Fitting a nanobody to a stress-response barrel protein

A leucine sits on a helix of the target, an oily side chain among polar neighbours, and three residues of the starting nanobody gather around it. The target is a stress-response A/B barrel domain-containing protein from Pseudomonadota. Nothing here is measured in a lab: the structures and the effects of the edits are all computed.

The target sequence: MIRHVVLIRFRSDMSEAQISAIFNELHELEGRLPGLRAITSGRSKSPEKMERGYMHGFVADFDDWDALQAYQDDLQHQNVGAKLVASAESGKEGILCFDIEVIDRAD

The starting nanobody: EVQLVESGGGLVQTGGSLRLSCTASGSISIFDFMGWYRQVPGTQYELVAGINSLGGTIYEDSVKGRFTISRDNAKNTLYLQMNSLKPEDTGMYYCAGFDASEFSLSWGQGTQVTVSS

A model of the two together, with the target as the first chain:
Amino acid sequence: MIRHVVLIRFRSDMSEAQISAIFNELHELEGRLPGLRAITSGRSKSPEKMERGYMHGFVADFDDWDALQAYQDDLQHQNVGAKLVASAESGKEGILCFDIEVIDRAD
Amino acid sequence: EVQLVESGGGLVQTGGSLRLSCTASGSISIFDFMGWYRQVPGTQYELVAGINSLGGTIYEDSVKGRFTISRDNAKNTLYLQMNSLKPEDTGMYYCAGFDASEFSLSWGQGTQVTVSS
């Protein structure tokens, strides 16, 4: 399984409603893209307060790297990606992207 | 670094047509997604029409059936055919290209479209 983690520093003129609308567009990909398992999104409520300004984020889980590639090639996702860069403080510098291959752990 | 230059804006009567062009200084094949955007008051840009490298298209609901986006990779040009224009279509129109590998947007300088009643 591939876990795609994205943390965003949105511009200060972005409201929570505008940010929520962007995440809602992202959630519309669920059930449409083959191999996309789930998307979760939100604002940090961490009591540790170590966000370094990256107060919002989402996690997308994929079956494999091919599913992640199909997501990257998707028109709807590409539109949201452009919107994220336009809405981020300092453009791409306000976006952290972190992809891990999740090892199945007996639990 | 690819530069984008818009042209084709102007003054037109309600019901008229315009064709916007966005010419790149280099290959537009570097862009995974290109779009025409209209500036909303403040700092927000609204997508009017978008096209990806696979030829998929997306349109704002208010322009569906009236506007057509296309790209010509050989000419490094993005187009917006605007038909049945309405006064609410008035605005500054910007071309943008999104390079997903760089998480970057390249913007043009804009072209004014004014639709008189």
């Amino acid at each position: 399984m591939i876990r795609h983690v994205v943390l965003i520093r949105f511009r200060s003129d972005m409201s929570e409603a505008q940010i929520s609308a962007i995440f809602n567009e992202l959630h519309e990909l669920e059930g449409r893209l083959p191999g996309l398992r789930a998307i979760t999104s939100g604002r940090s409520k961490s009591p540790e307060k170590m966000e370094r300004g990256y107060m919002h984020g989402f996690v997308a889980d994929f079956d494999d790297w091919d599913a992640l590639q199909a997501y990257q090639d998707d028109l709807q996702h590409q539109n949201v990606g452009a919107k994220l860069v336009a809405s981020a403080e300092s453009g791409k510098e306000g976006i952290l992207c972190f992809d891990i291959e999740v090892i199945d752990r007996a639990d | 670094e690819v530069q984008l230059v818009e042209s084709g804006g102007g003054l037109v009567q309600t019901g008229g047509s315009l064709r916007l062009s966005c010419t790149a200084s280099g290959s537009i094949s570097i862009f995974d997604f290109m779009g025409w955007y209209r500036q909303v008051p403040g700092t927000q840009y609204e997508l009017v029409a978008g096209i990806n490298s696979l030829g998929g298209t997306i349109y704002e609901d208010s322009v569906k059936g009236r506007f057509t986006i296309s790209r010509d990779n050989a000419k490094n040009t993005l187009y917006l055919q605007m038909n049945s224009l309405k006064p609410e279509d008035t605005g500054m129109y910007y071309c943008a290209g999104f390079d997903a590998s760089e998480f970057s947007l390249s913007w043009g300088q804009g072209t004014q479209v004014t639709v008189s009643s």

Numbering runs sequentially along each chain, with no antibody scheme. That leucine is the target's L75, met by the binder's F33 in CDR1 and N52 and I58 in CDR2. In CDR3, F98, F103 and L105 cover the target's helical G81, A82, V85 and A86, while E102 forms a salt bridge with target K92. Each candidate is made from the best design so far, called the template.

Do I51N, N52M and L105F together reduce binding to the target? Prediction: yes, they reduce it sharply. In the template, I51 has no steady target contact, N52 touches target L75 and hydrogen-bonds to Q78, and L105 rests on target A82 and A86. Methionine lacks asparagine's hydrogen-bonding amide, but the candidate cannot be placed reliably on the target, so the cause stays open.

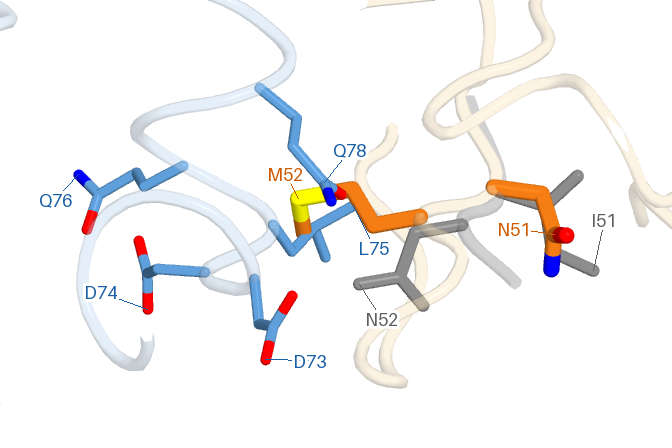
N52M and I51N, laid onto the template's pose near target D73, L75 and Q78, with old side chains gray, new ones orange and target residues blue. In every panel, a dashed line is a polar contact in that particular model; the description keeps to bonds found in a majority of the models.

Should we expect I58L, S101W and F103L to leave binding intact, or change it? Prediction: change it, for the better. L58 keeps target L75 and adds N79. Where F103 meets only target V85, L103 also reaches K92 and the strand residue I95, and the binder's F98 picks up V85. Like the serine before it, W101 in CDR3 makes no steady contact here. The leucines may simply fit better, though no edit can be credited alone. All three enter the template.

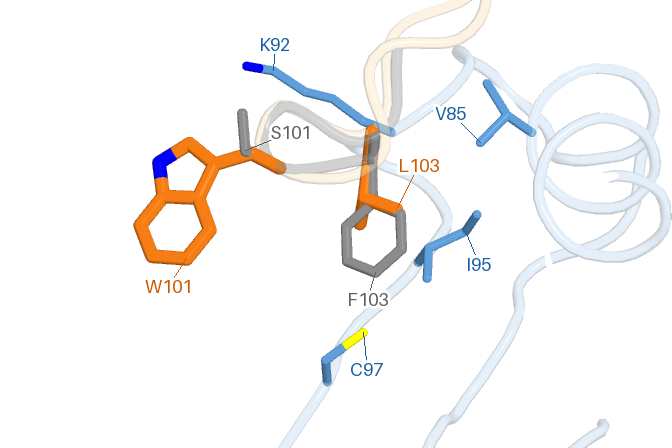
F103L and S101W, with target V85, K92, I95 and C97.

Which direction does affinity move with G56E and D99R? Prediction: upward. In CDR2, G56 only grazes target L75, whereas E56 lies against it, probably using the carbon stem of its side chain. Position 99 in CDR3 has no steady contact before or after, so contacts cannot say what its charge reversal does. The gain comes even though the binder's N52 loses a hydrogen bond to the backbone of target D73. Both edits are kept.

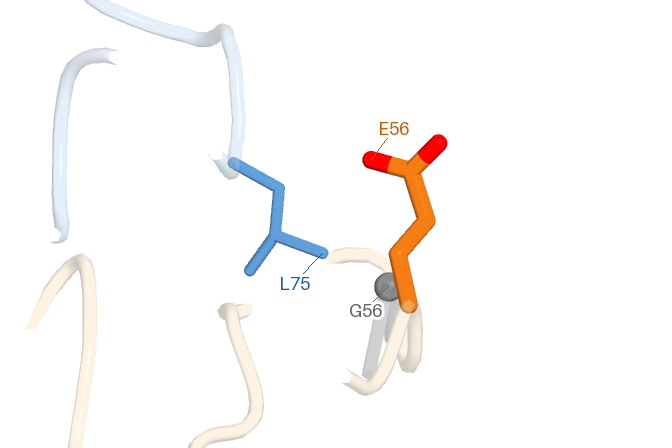
G56E beside target L75.

Does A100V give better affinity than the template has? Prediction: yes, better affinity. The CDR3 alanine just brushes target Q72, while valine settles against it. Its two extra methyl groups plausibly fill a small gap beside the helix. This candidate becomes the template.

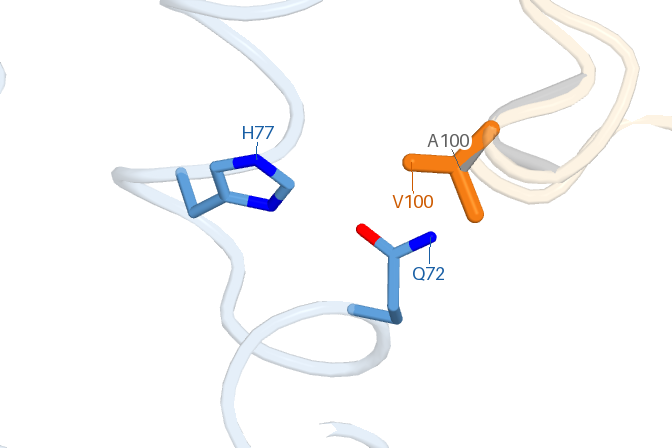
A100V with target Q72 and H77.

Do V100L, E102Q and L103M reduce binding? Prediction: yes, by a lot. L100 keeps target Q72 and adds H77, M103 keeps target V85 and I95, and position 102 hardly reaches target K92 with either side chain. The losses lie elsewhere in CDR3: W101, which in this template rests on target L68 and Q69, leaves both, and L105 leaves target V85. The edits may shift the loop, at a cost that a new contact between binder L58 and target N79 does not repay.

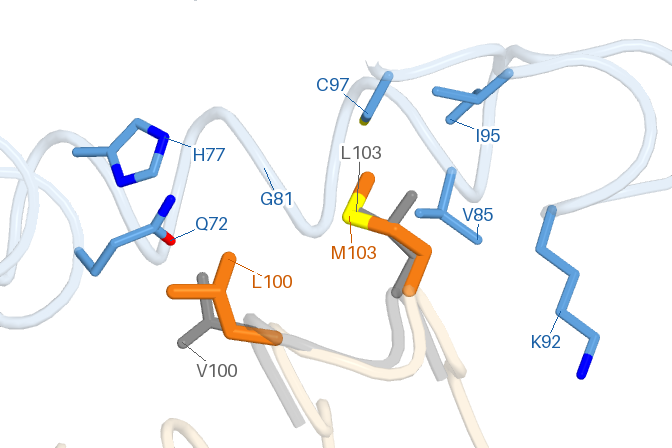
L103M and V100L, with target Q72, H77, V85 and I95.

Should we expect T57R to leave binding intact, or change it? Prediction: leave it about intact. Threonine and arginine alike only skim target L75, which may be why this CDR2 position accepts a long, charged side chain. The neighbouring L58 gains target N79 without clear benefit, and the template keeps T57.

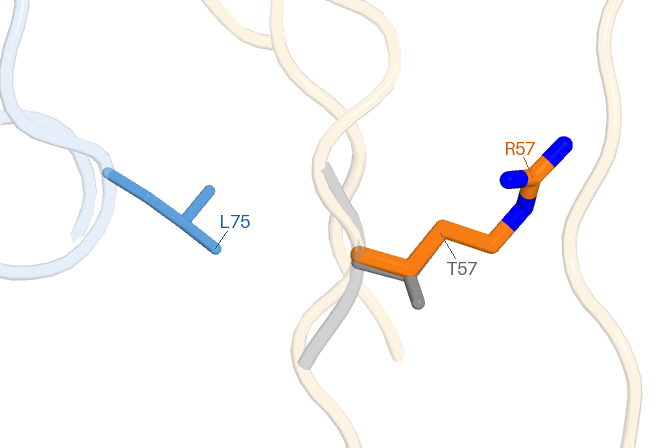
T57R near target L75.

Which way does affinity move with L58Y? Prediction: downward. Leucine sits against target L75, but tyrosine scarcely meets it. The binder's framework residue L47 gains target N79, apparently too little to offset a broad ring that fits less well than leucine.

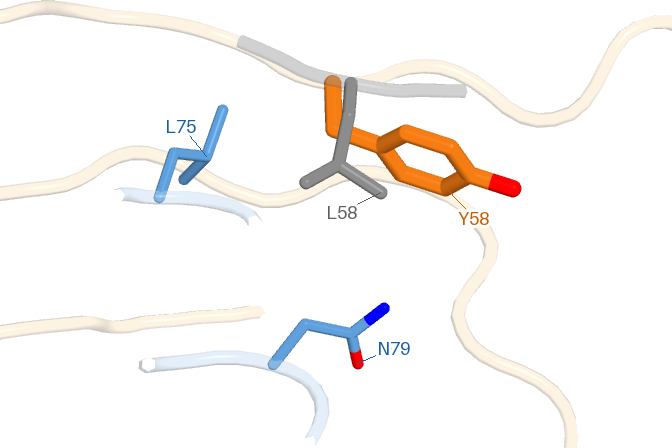
L58Y with target L75 and N79.

Do D32Q, E56L and F98G give better affinity than the template has? Prediction: no, much poorer affinity. In the template, D32 in CDR1 grazes target Q78, E56 touches target L75, and F98 spans target Q78, G81, A82 and V85. Small glycine and alanine residues leave room on a helix for a flat ring, so removing that ring is a likely cause. With three edits and no dependable model of the complex, that remains an inference.

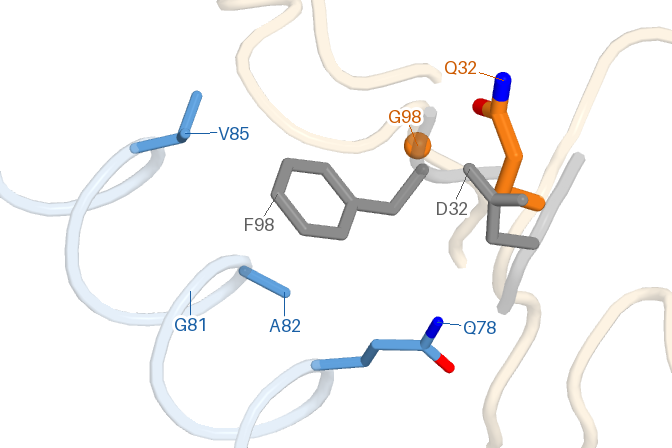
F98G and D32Q, with target Q78, G81, A82 and V85.

Does L105F on its own reduce binding? Prediction: yes, it reduces it greatly. Leucine covers target A82, V85 and A86, while phenylalanine loses A86. Both are hydrophobic, so shape is the likely problem, with a rigid ring unable to nestle where the branched chain does. This edit could also account for the first candidate's decline.

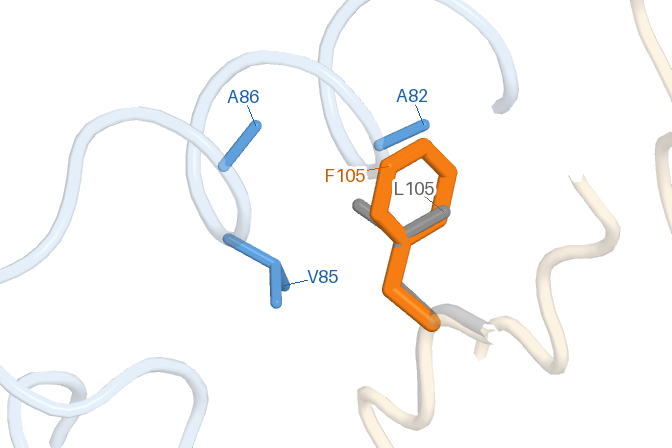
L105F with target A82, V85 and A86.

Should we expect L58I, a return to the starting residue, to preserve binding or change it? Prediction: roughly preserve it. Both isomers rest on target L75, and the template keeps leucine. The tie suggests that the second candidate owes its gain more to its CDR3 edits, although the surrounding sequence has changed since.

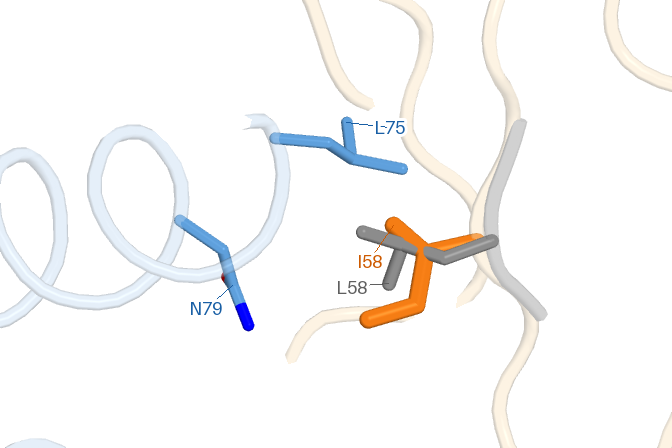
L58I with target L75 and N79.

Where does affinity go with E102I and L103T? Prediction: steeply downward. Position 102 stays at the fringe of target K92, now without its negative charge. T103 touches that lysine but gives up target V85 and I95, and W101 loses target L68, though L58 gains target N79. Threonine is probably too short and polar to bridge the two hydrophobic residues, but E102I may share the blame.

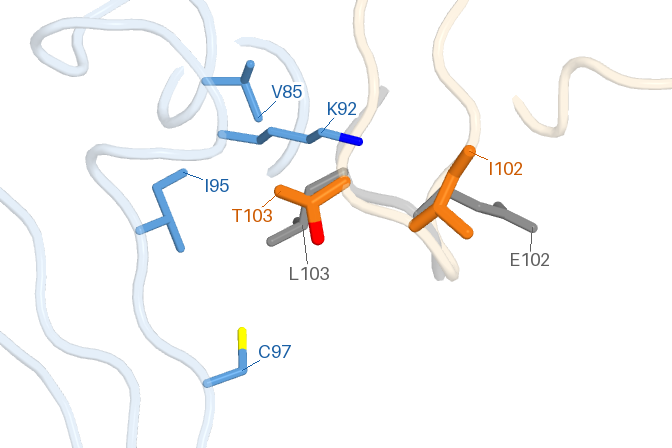
L103T and E102I, with target V85, K92, I95 and C97.

Do D32W, F33D and L58G improve on the template's affinity? Prediction: no, affinity is far poorer. In the template, D32 is marginal to the interface, F33 covers target L75, Q78 and N79, and L58 also meets L75. No trustworthy bound arrangement emerges for the candidate. Plausibly, the target's leucine is poorly served when one oily partner becomes a charge and another loses its side chain.

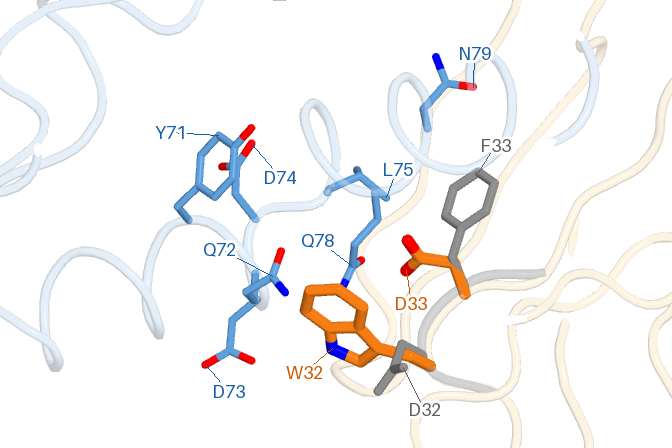
F33D and D32W, laid onto the template's pose near target L75, Q78 and N79.

Do E56F, F98N and L105V reduce binding? Prediction: yes, severely. These edits replace a partner of target L75 and two residues that together cover the target helix from Q78 to A86. The new contacts are too uncertain to read. A polar asparagine and a shorter valine would probably cover that helix less well, but the three effects cannot be separated.

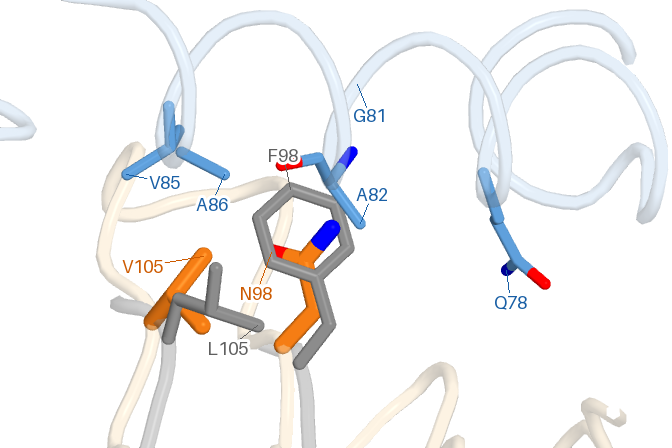
F98N and L105V, with target Q78, G81, A82, V85 and A86.

Should we expect L58F to leave binding intact, or change it? Prediction: change it, for the worse. Phenylalanine keeps the contact with target L75, and binder L47 gains target N79, so the contacts alone do not explain the drop. Since tyrosine also does worse and isoleucine ties, the position seems to prefer a compact aliphatic chain to a ring.

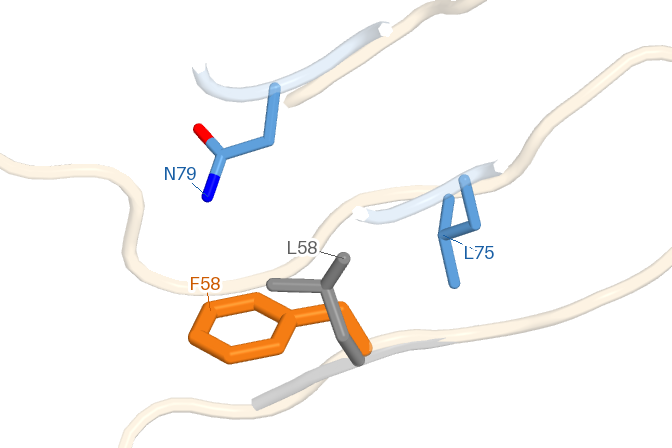
L58F with target L75 and N79.

Which direction does affinity move with F33V? Prediction: downward, by a wide margin. Valine keeps target Q78 but loses L75 and N79. The binder's N52 also loses its hydrogen bond to Q78 and W101 leaves target L68, while binder L47 picks up N79. The ring appears both to cover the helix and to hold other contacts in position.

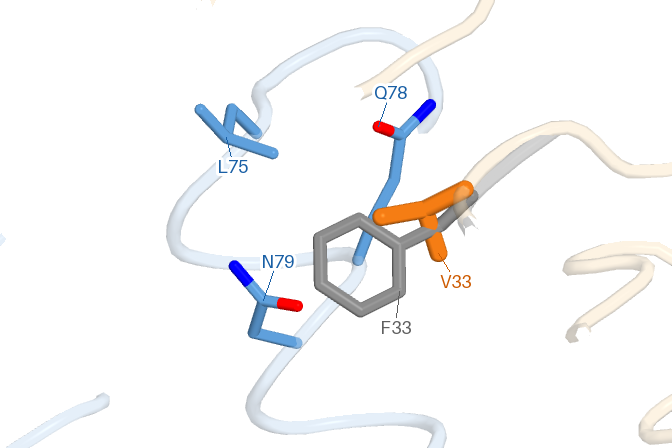
F33V with target L75, Q78 and N79.

Do L58Y, F98Y and L103I give better affinity than the template has? Prediction: no, much poorer affinity. Y58 again all but loses target L75 as binder L47 gains target N79. Y98 keeps the phenylalanine's partners, while I103 holds target I95 but trades V85 for K92. L58Y alone costs less, so the added hydroxyl at 98, the altered branching at 103, or both probably contribute.

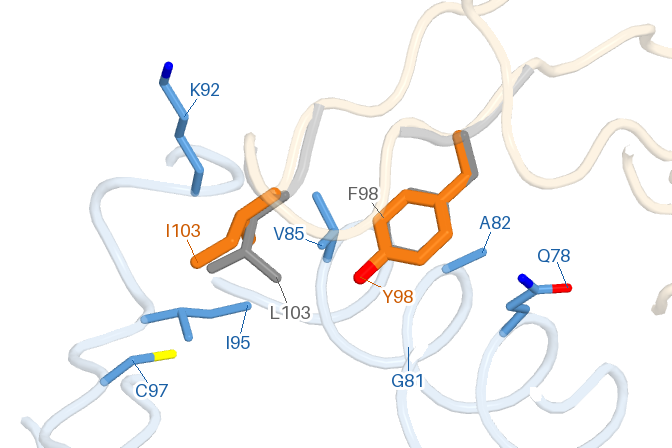
F98Y and L103I, with target Q78, G81, A82, V85, K92 and I95.

The best design overall is the fourth candidate, carrying G56E, I58L, D99R, A100V, S101W and F103L. It is predicted to bind far better than the starting nanobody, and its interface is modelled with confidence.

Its sequence: EVQLVESGGGLVQTGGSLRLSCTASGSISIFDFMGWYRQVPGTQYELVAGINSLGETLYEDSVKGRFTISRDNAKNTLYLQMNSLKPEDTGMYYCAGFRVWELSLSWGQGTQVTVSS

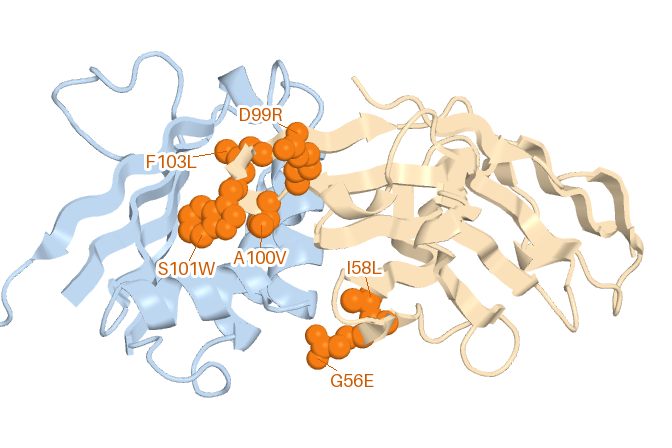
The final complex, with the target pale blue, the binder pale orange and side chains that differ from the start as orange spheres.

For this target, the predictions favor closely fitted, mostly hydrophobic side chains. Around target L75, they favor a phenylalanine at binder position 33, leucine or isoleucine at 58, E56 alongside, and N52 hydrogen-bonded to target Q78. Over the target's G81 to A86 stretch, they favor the binder's F98 and L105, with L103 bridging target V85 and I95. At the edge, binder V100 meets target Q72, and W101 lies across target L68, Q69 and Q72.

The predictions argue against rings at binder positions 58 and 105 and against shrinking F33. Less directly, because those edits come in groups, they also discourage small or polar residues at 98 and replacements at 103 that let go of target V85. Being hydrophobic appears not to be enough here, as each position has its own preferred size and shape.